Target, a ribonuclease P protein component from Chloroflexota: MFSINILSTCYLKNSKEFGIVYKKGRSCVDEILVVKIYKTELTTVRFGLVVSKRVGNSVVRNKVRRRLKTIIQEMSIKETYDIVIIARHNISRVSYSSVYKSLEKLLIQSGALKAGNF

Starting 65-residue minibinder: DDDDEEDDDAAEAAAVKSVFLDLLEQVKDEELKERGRKAIEEFEDNFEELAEAFEDFLDAYLRKR

The predicted pose of the binder on its target:
Amino acid sequence: MFSINILSTCYLKNSKEFGIVYKKGRSCVDEILVVKIYKTELTTVRFGLVVSKRVGNSVVRNKVRRRLKTIIQEMSIKETYDIVIIARHNISRVSYSSVYKSLEKLLIQSGALKAGNF
Amino acid sequence: DDDDEEDDDAAEAAAVKSVFLDLLEQVKDEELKERGRKAIEEFEDNFEELAEAFEDFLDAYLRKR
């Protein structure tokens, strides 16, 4: 039987929620992203986005945030995690496809995303 | 969050420091571990320098994999 989980994507809202991920989460990294992830007992997956001032001015950083939010909505995360995504300084210089593949790889590596096999 | 910018230097510093420390516990290369430890000690009061050191650390970390 299918468990039908239409998990709406939520975002971390305050410094306390981010702080728990920083203190208890595990880190996965690659050339353009850092992901810190913590398994929760909540009913939704929640994301926090950190886009360093080293990435660029506010226009560039907002474009990066929007791109990450779009990519996140394309992913079918079934388990309840709090996930902080930190954009590295060079992220504005890579393609949407490269960012998508990076995040997907890191989430699979961390266990938050399944590779799509039954 | 409150305003969708996430530009708070303190929040970014907390994120960077937490990942830096986490990776230092995982690193097996003692030279790289010591480089990272020294960077945190030297720059912990200067976020811009800490962030730069973190990026340099990550580049070295990934290169050694």

The site centered on a target sheet bearing Val29, Val34, Val50 and Ile86, with Tyr22 alongside and basic residues, including Lys36, Arg61, Arg65 and Arg88, around it. The binder met it with an acidic N-terminal loop and helices 1 and 3. All structures and outcomes here were predicted by models, and none was tested in a laboratory. Every swap was made in the binder, on the running best, initially the starting design.

## Variant 1

p.Asp9Glu and p.Ala15Arg altered helix 1, where Asp9 had formed a salt bridge with target Lys53 and Ala15 had nestled against target Tyr22, Val50 and Ile86. Predicted affinity decreased. The binder shifted, Glu9 found no lasting partner, and Arg15 lost Ile86. A long cation probably suited this hydrophobic spot poorly, though the broken bridge could also have mattered.

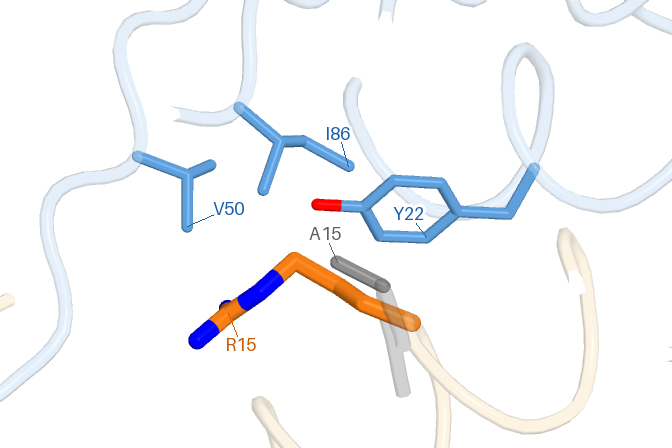
p.Ala15Arg beside target Tyr22, Val50 and Ile86, with the old side chain gray, the new one orange and target residues blue. Throughout, dashed lines are the polar contacts of just the one model drawn; only those that persist from model to model count as bonds in the text.

## Variant 2

p.Asp1Glu lengthened a loop residue with no stable partner, while p.Ala15Gly removed the methyl facing target Tyr22, Val50 and Ile86. Computed binding held about level, and the starting design stayed. Glu1 remained free, and Gly15 only grazed Tyr22 and Ile86 in a shifted pose. The methyl was apparently dispensable.

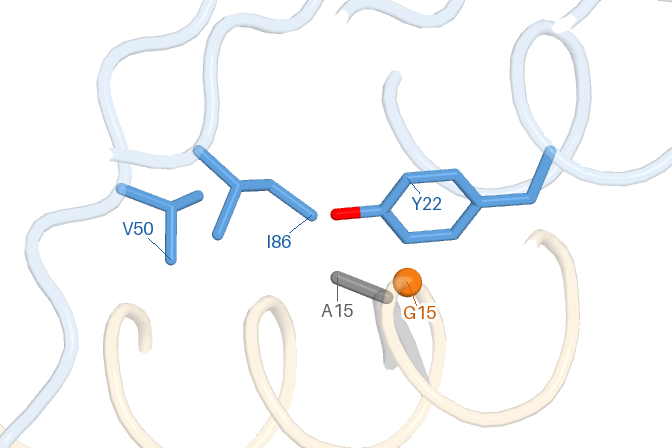
p.Ala15Gly with target Tyr22, Val50 and Ile86.

## Variant 3

p.Glu6Asp shortened a loop residue that had brushed target Leu49, Val50, Val51 and Arg65; p.Ala15Phe enlarged the side chain against target Tyr22, Val50 and Ile86. The variant underperformed in silico. Asp6 paired with target Arg61 and Arg65, and Phe15 reached target Lys36 and Val84 but left Val50. The ring may have pushed helix 1 aside, since binder Glu12 lost target Ser52.

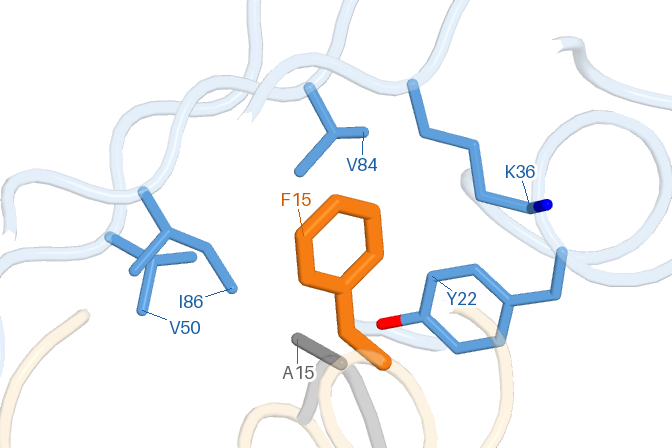
p.Ala15Phe among target Tyr22, Lys36, Val50, Val84 and Ile86.

## Variant 4

p.Ser18Thr changed a helix 1 residue lying against target Tyr22 and Lys36, and p.Leu62Phe a helix 3 residue resting on target Asp30 and Glu31. Predicted affinity decreased sharply. Thr18 kept only Tyr22, while Phe62 added target Val29, which binder Tyr61 lost. Either threonine's branching or crowding by the new ring could have been responsible.

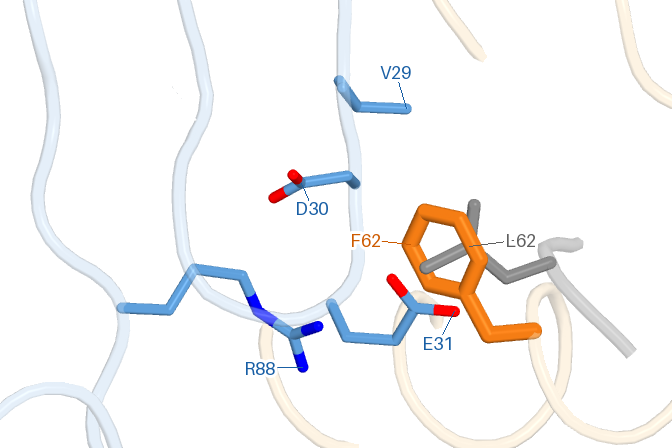
p.Leu62Phe near target Val29, Asp30, Glu31 and Arg88.

## Variant 5

p.Tyr61Ser removed the ring covering target Val29, and p.Leu62Phe again replaced the leucine on target Asp30 and Glu31. This pair was predicted to bind much worse. The pose moved, Ser61 made no persistent contact, and Phe62 spread onto Val29. Both phenylalanine variants had lost the Tyr61 contact, suggesting that a neighboring ring could not substitute for it.

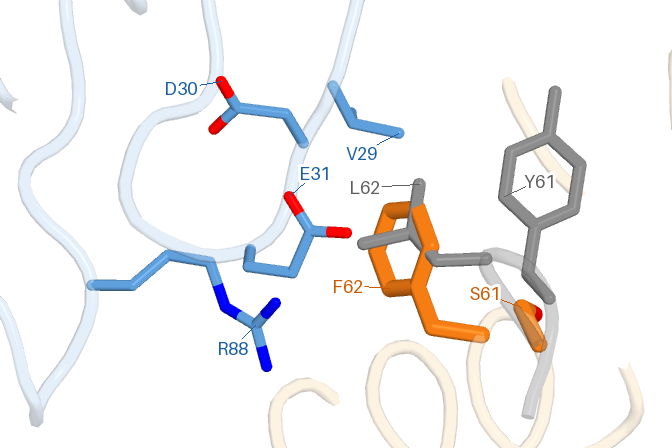
p.Leu62Phe and p.Tyr61Ser with target Val29, Asp30, Glu31 and Arg88.

## Variant 6

p.Glu6Pro replaced the glutamate skimming target Leu49 to Val51 and Arg65, and p.Ala15Phe revisited the alanine on target Tyr22, Val50 and Ile86. The result was inferior by the score. Pro6 had no regular partner; Phe15 traded Val50 for target Val21, Lys36 and Val84 as the binder moved. Every enlargement at position 15 had accompanied a decline, hinting at limited room.

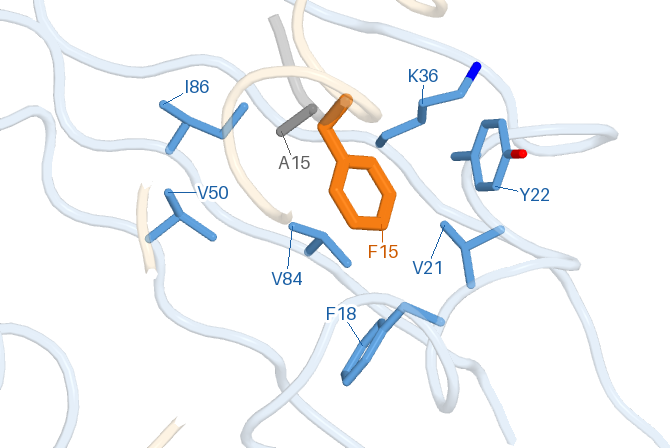
p.Ala15Phe surrounded by target Phe18, Val21, Tyr22, Lys36, Val50, Val84 and Ile86.

## Variant 7

p.Asp22Ile and p.Glu55His removed two acids. Asp22, in helix 1, had hydrogen-bonded to target Ser27's side chain and backbone and paired with target Lys36; Glu55, in helix 3, had engaged target Arg88 and His89. Computed binding went down steeply. His55 retained both partners, without the salt bridge, but Ile22 disengaged and the pose shifted. Isoleucine's inability to supply aspartate's polar bonds was a likely cause.

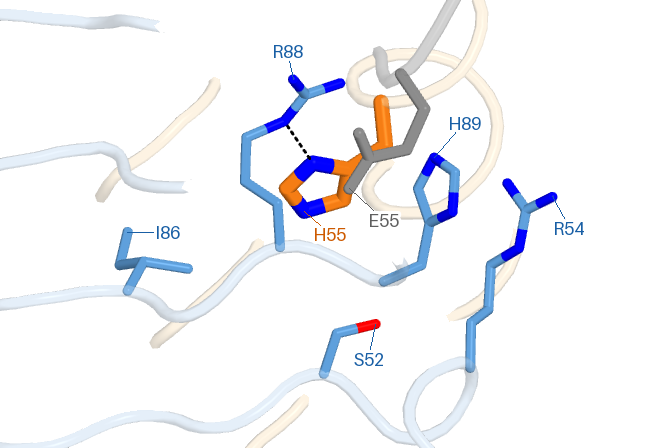
p.Glu55His near target Ser52, Arg54, Ile86, Arg88 and His89.

## Variant 8

p.Ala14Tyr enlarged a helix 1 residue touching target Tyr22, and p.Asp22Met replaced the acid bound to target Ser27 and Lys36. In silico, the variant underperformed badly. Tyr14 added target Gly19, but Met22 merely brushed its surroundings. A second nonpolar replacement strengthened the inference that position 22 needed polar bonds.

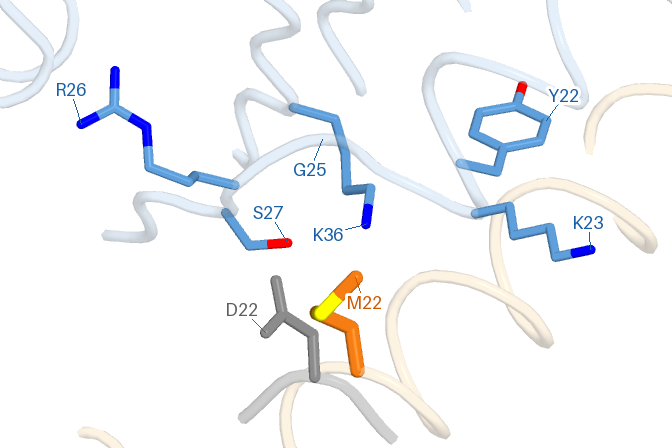
p.Asp22Met beside target Tyr22, Lys23, Gly25, Ser27 and Lys36.

## Variant 9

p.Asp4His changed a loop residue in faint contact with target Asn62 and Arg65, while p.Asp22Thr offered target Ser27 and Lys36 a hydroxyl in place of a carboxylate. Predicted affinity decreased. His4 settled nowhere, and Thr22 hydrogen-bonded only to Lys36. That partial replacement might explain why the decline was milder than with isoleucine or methionine, although the accompanying swaps differed.

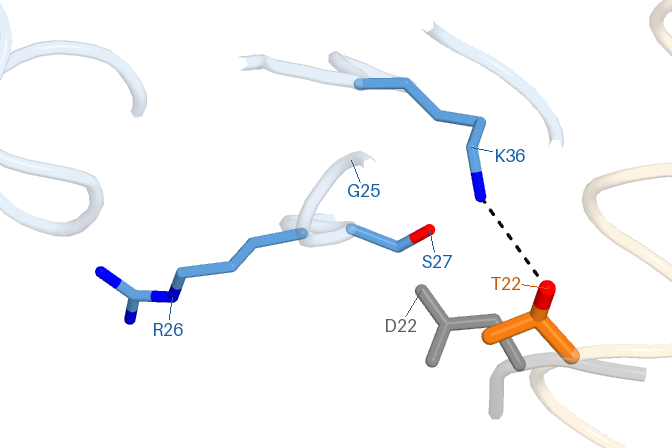
p.Asp22Thr with target Gly25, Arg26, Ser27 and Lys36.

## Variant 10

p.Glu12Lys reversed a charge that had touched target Val50 and hydrogen-bonded to target Ser52 and the Lys53 backbone. p.Phe54Tyr added a hydroxyl to the helix 3 ring on target Val34. The pair was predicted to bind worse. In an altered pose, Lys12 lost those bonds and approached target Arg65, while Tyr54 scarcely reached Val34. Charge repulsion and looser packing were both plausible causes.

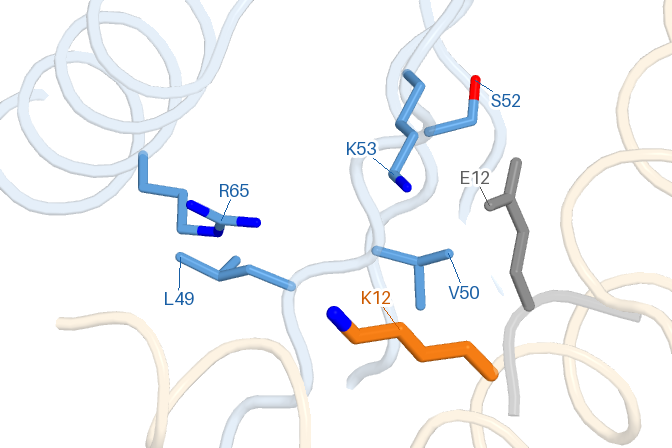
p.Glu12Lys near target Leu49, Val50, Ser52, Lys53 and Arg65.

## Variant 11

p.Asp4Phe and p.Glu55Trp replaced acids with aromatics. Asp4 had grazed target Asn62 and Arg65; Glu55 had bonded to target Arg88 and His89. Computed binding went up, and this became the running best. Phe4 lay against target Lys13, Asn14 and Phe18, Trp55 covered target Val34, Ile86 and Arg88, and binder Glu5 paired with target Arg65. Added nonpolar burial probably outweighed the lost salt bridge, but the two rings' shares were unresolved.

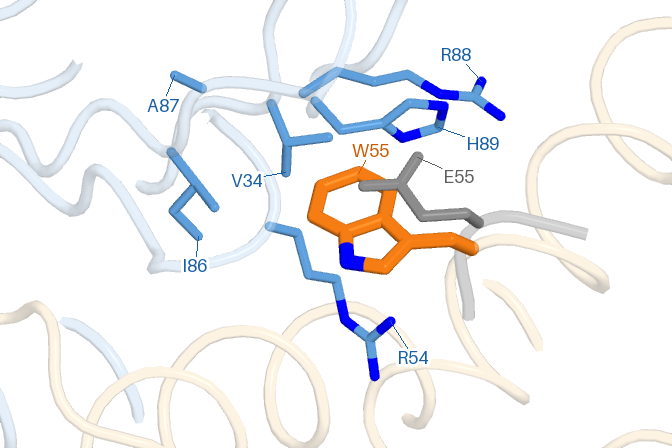
p.Glu55Trp with target Val34, Arg54, Ile86, Arg88 and His89.

## Variant 12

p.Asp1Asn neutralized the unengaged first side chain, and p.Glu6Pro replaced a glutamate that now rested on target Phe18. The variant outperformed the running best in silico and succeeded it, carrying all four swaps forward. Asn1 stayed free, Pro6 kept Phe18, and binder Glu5 gained a salt bridge to target Lys69. Proline may have stiffened a loop newly anchored by Phe4; in variant 6, alongside Phe15 and without that anchor, it had found no partner.

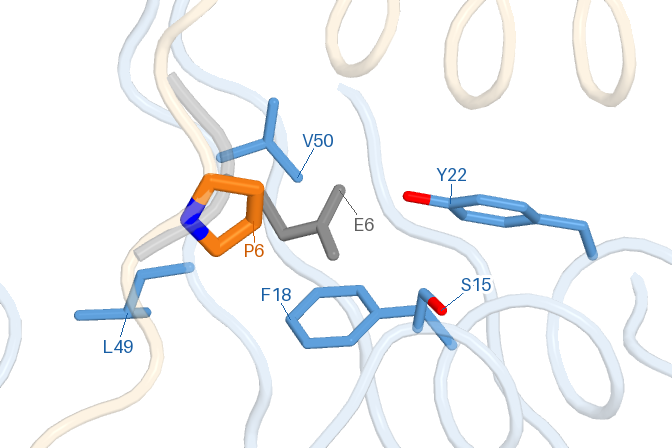
p.Glu6Pro beside target Ser15, Phe18, Tyr22, Leu49 and Val50.

## Variant 13

p.Asp2Glu lengthened a loop residue lacking stable contacts, while p.Trp55Glu removed the indole from target Val34, Ile86 and Arg88. Predicted affinity decreased. Glu2 remained unattached; Glu55 restored the Arg88 salt bridge but left Val34 and Ile86. Nonpolar coverage seemed more valuable here than a charge pair.

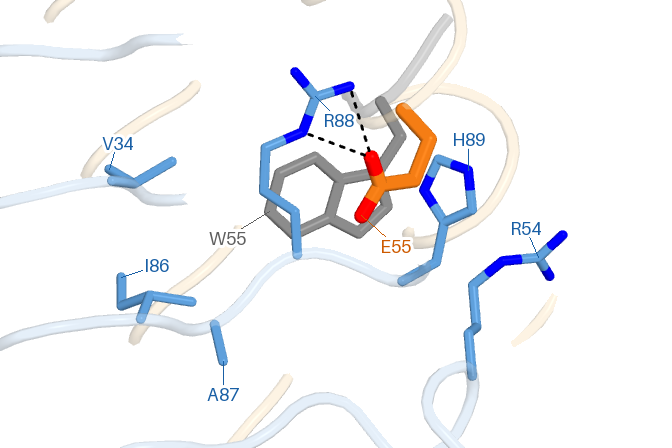
p.Trp55Glu with target Val34, Arg54, Ile86, Arg88 and His89.

## Variant 14

p.Glu12Asn replaced an acid now bonded to target Ser52 and Arg54, and p.Leu62Met the leucine on target Asp30 and Glu31. By the score, this variant was far inferior. Asn12 turned to target Tyr22, Met62 lost contact, and the binder shifted, breaking binder Asp7's links to target Lys53 and Arg61. Glu12 may have helped hold the whole pose in register.

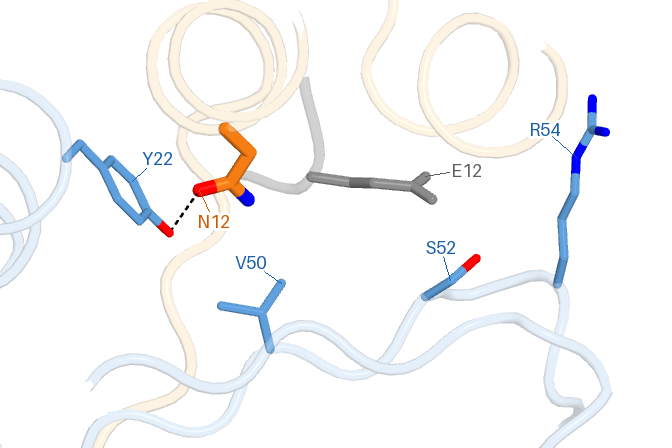
p.Glu12Asn near target Tyr22, Val50, Ser52 and Arg54.

## Variant 15

p.Asp2Glu again changed the partnerless second residue. p.Asp7Asn neutralized a loop acid that had paired with target Arg61 and Arg65 and made a backbone hydrogen bond with target Lys53. Computed binding went down. Glu2 stayed free, and Asn7 only skimmed Lys53 and Arg65. As the amide was similar in size, the missing charge was the likelier explanation.

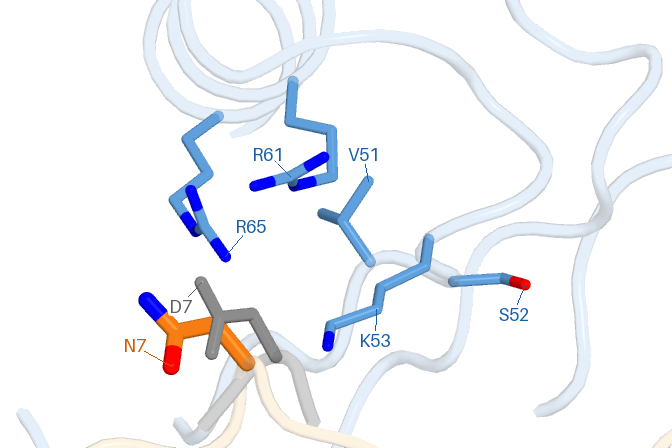
p.Asp7Asn with target Val51, Ser52, Lys53, Arg61 and Arg65.

## Variant 16

p.Trp55Glu took the ring off target Val34, Ile86 and Arg88, while p.Leu62Met changed the residue against target Asp30 and Glu31. The combination was predicted to bind worse. Met62 kept both partners and added target Val29; Glu55 engaged target Arg88 and His89. Two declines with different accompanying swaps suggested that the tryptophan mattered.

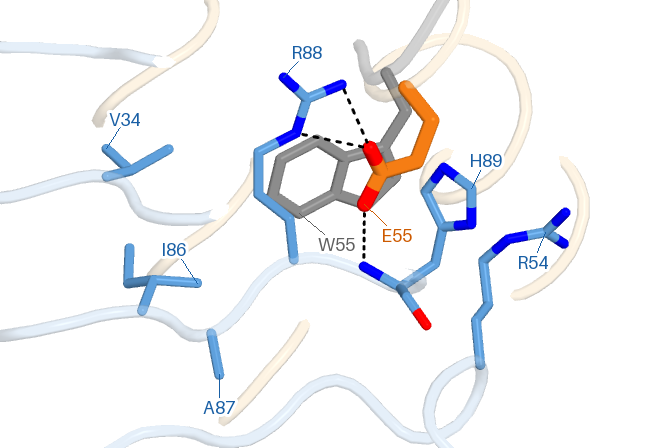
p.Trp55Glu beside target Val34, Arg54, Ile86, Arg88 and His89.

## Variant 17

p.Glu48Ala and p.Glu52Ile removed two helix 3 acids, each in glancing contact with target Arg54. Predicted affinity was essentially unchanged, and the running best stood. Both replacements grazed Arg54 too, so these peripheral charges had probably contributed little.

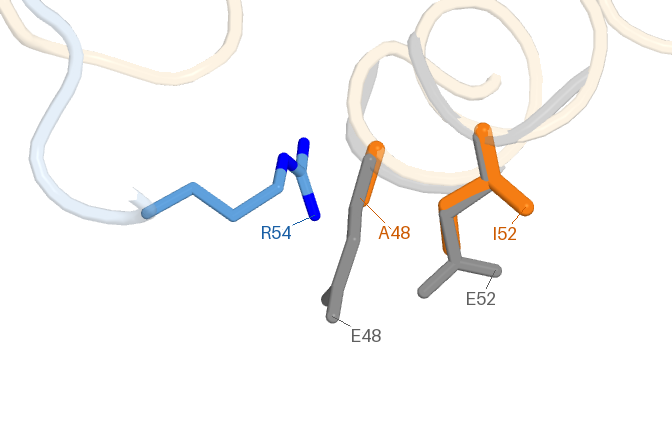
p.Glu48Ala and p.Glu52Ile near target Arg54.

## The resulting design

Variant 12 finished best overall, carrying p.Asp1Asn, p.Asp4Phe, p.Glu6Pro and p.Glu55Trp. It was predicted to bind far better than the starting design, with a confidently modelled interface.

Final sequence: NDDFEPDDDAAEAAAVKSVFLDLLEQVKDEELKERGRKAIEEFEDNFEELAEAFWDFLDAYLRKR

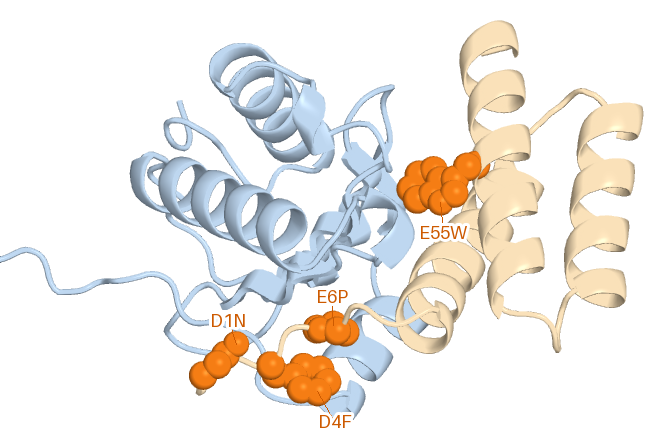
The final complex, with the target pale blue, the binder pale orange and side chains differing from the start as orange spheres.

The predictions favored a hydrophobic center ringed by well-placed acids, though paired swaps left each residue's role an inference. On the binder, they favored tryptophan at 55 over target Val34, Ile86 and Arg88, Phe4 and Pro6 against target Phe18, and a small residue at 15. Retaining Phe54 on target Val34, Tyr61 on target Val29 and Leu62 on target Asp30 and Glu31 also appeared preferable.

The favored acids had definite partners: binder Asp7 with target Arg61 and Arg65, binder Glu12 with target Ser52 and Arg54, and binder Asp22 with target Ser27 and Lys36. Binder positions 48 and 52 tolerated losing their charge. The predictions argued against neutralizing the anchoring acids, putting a cation at 12, adding bulk at 15 or placing phenylalanine at 62.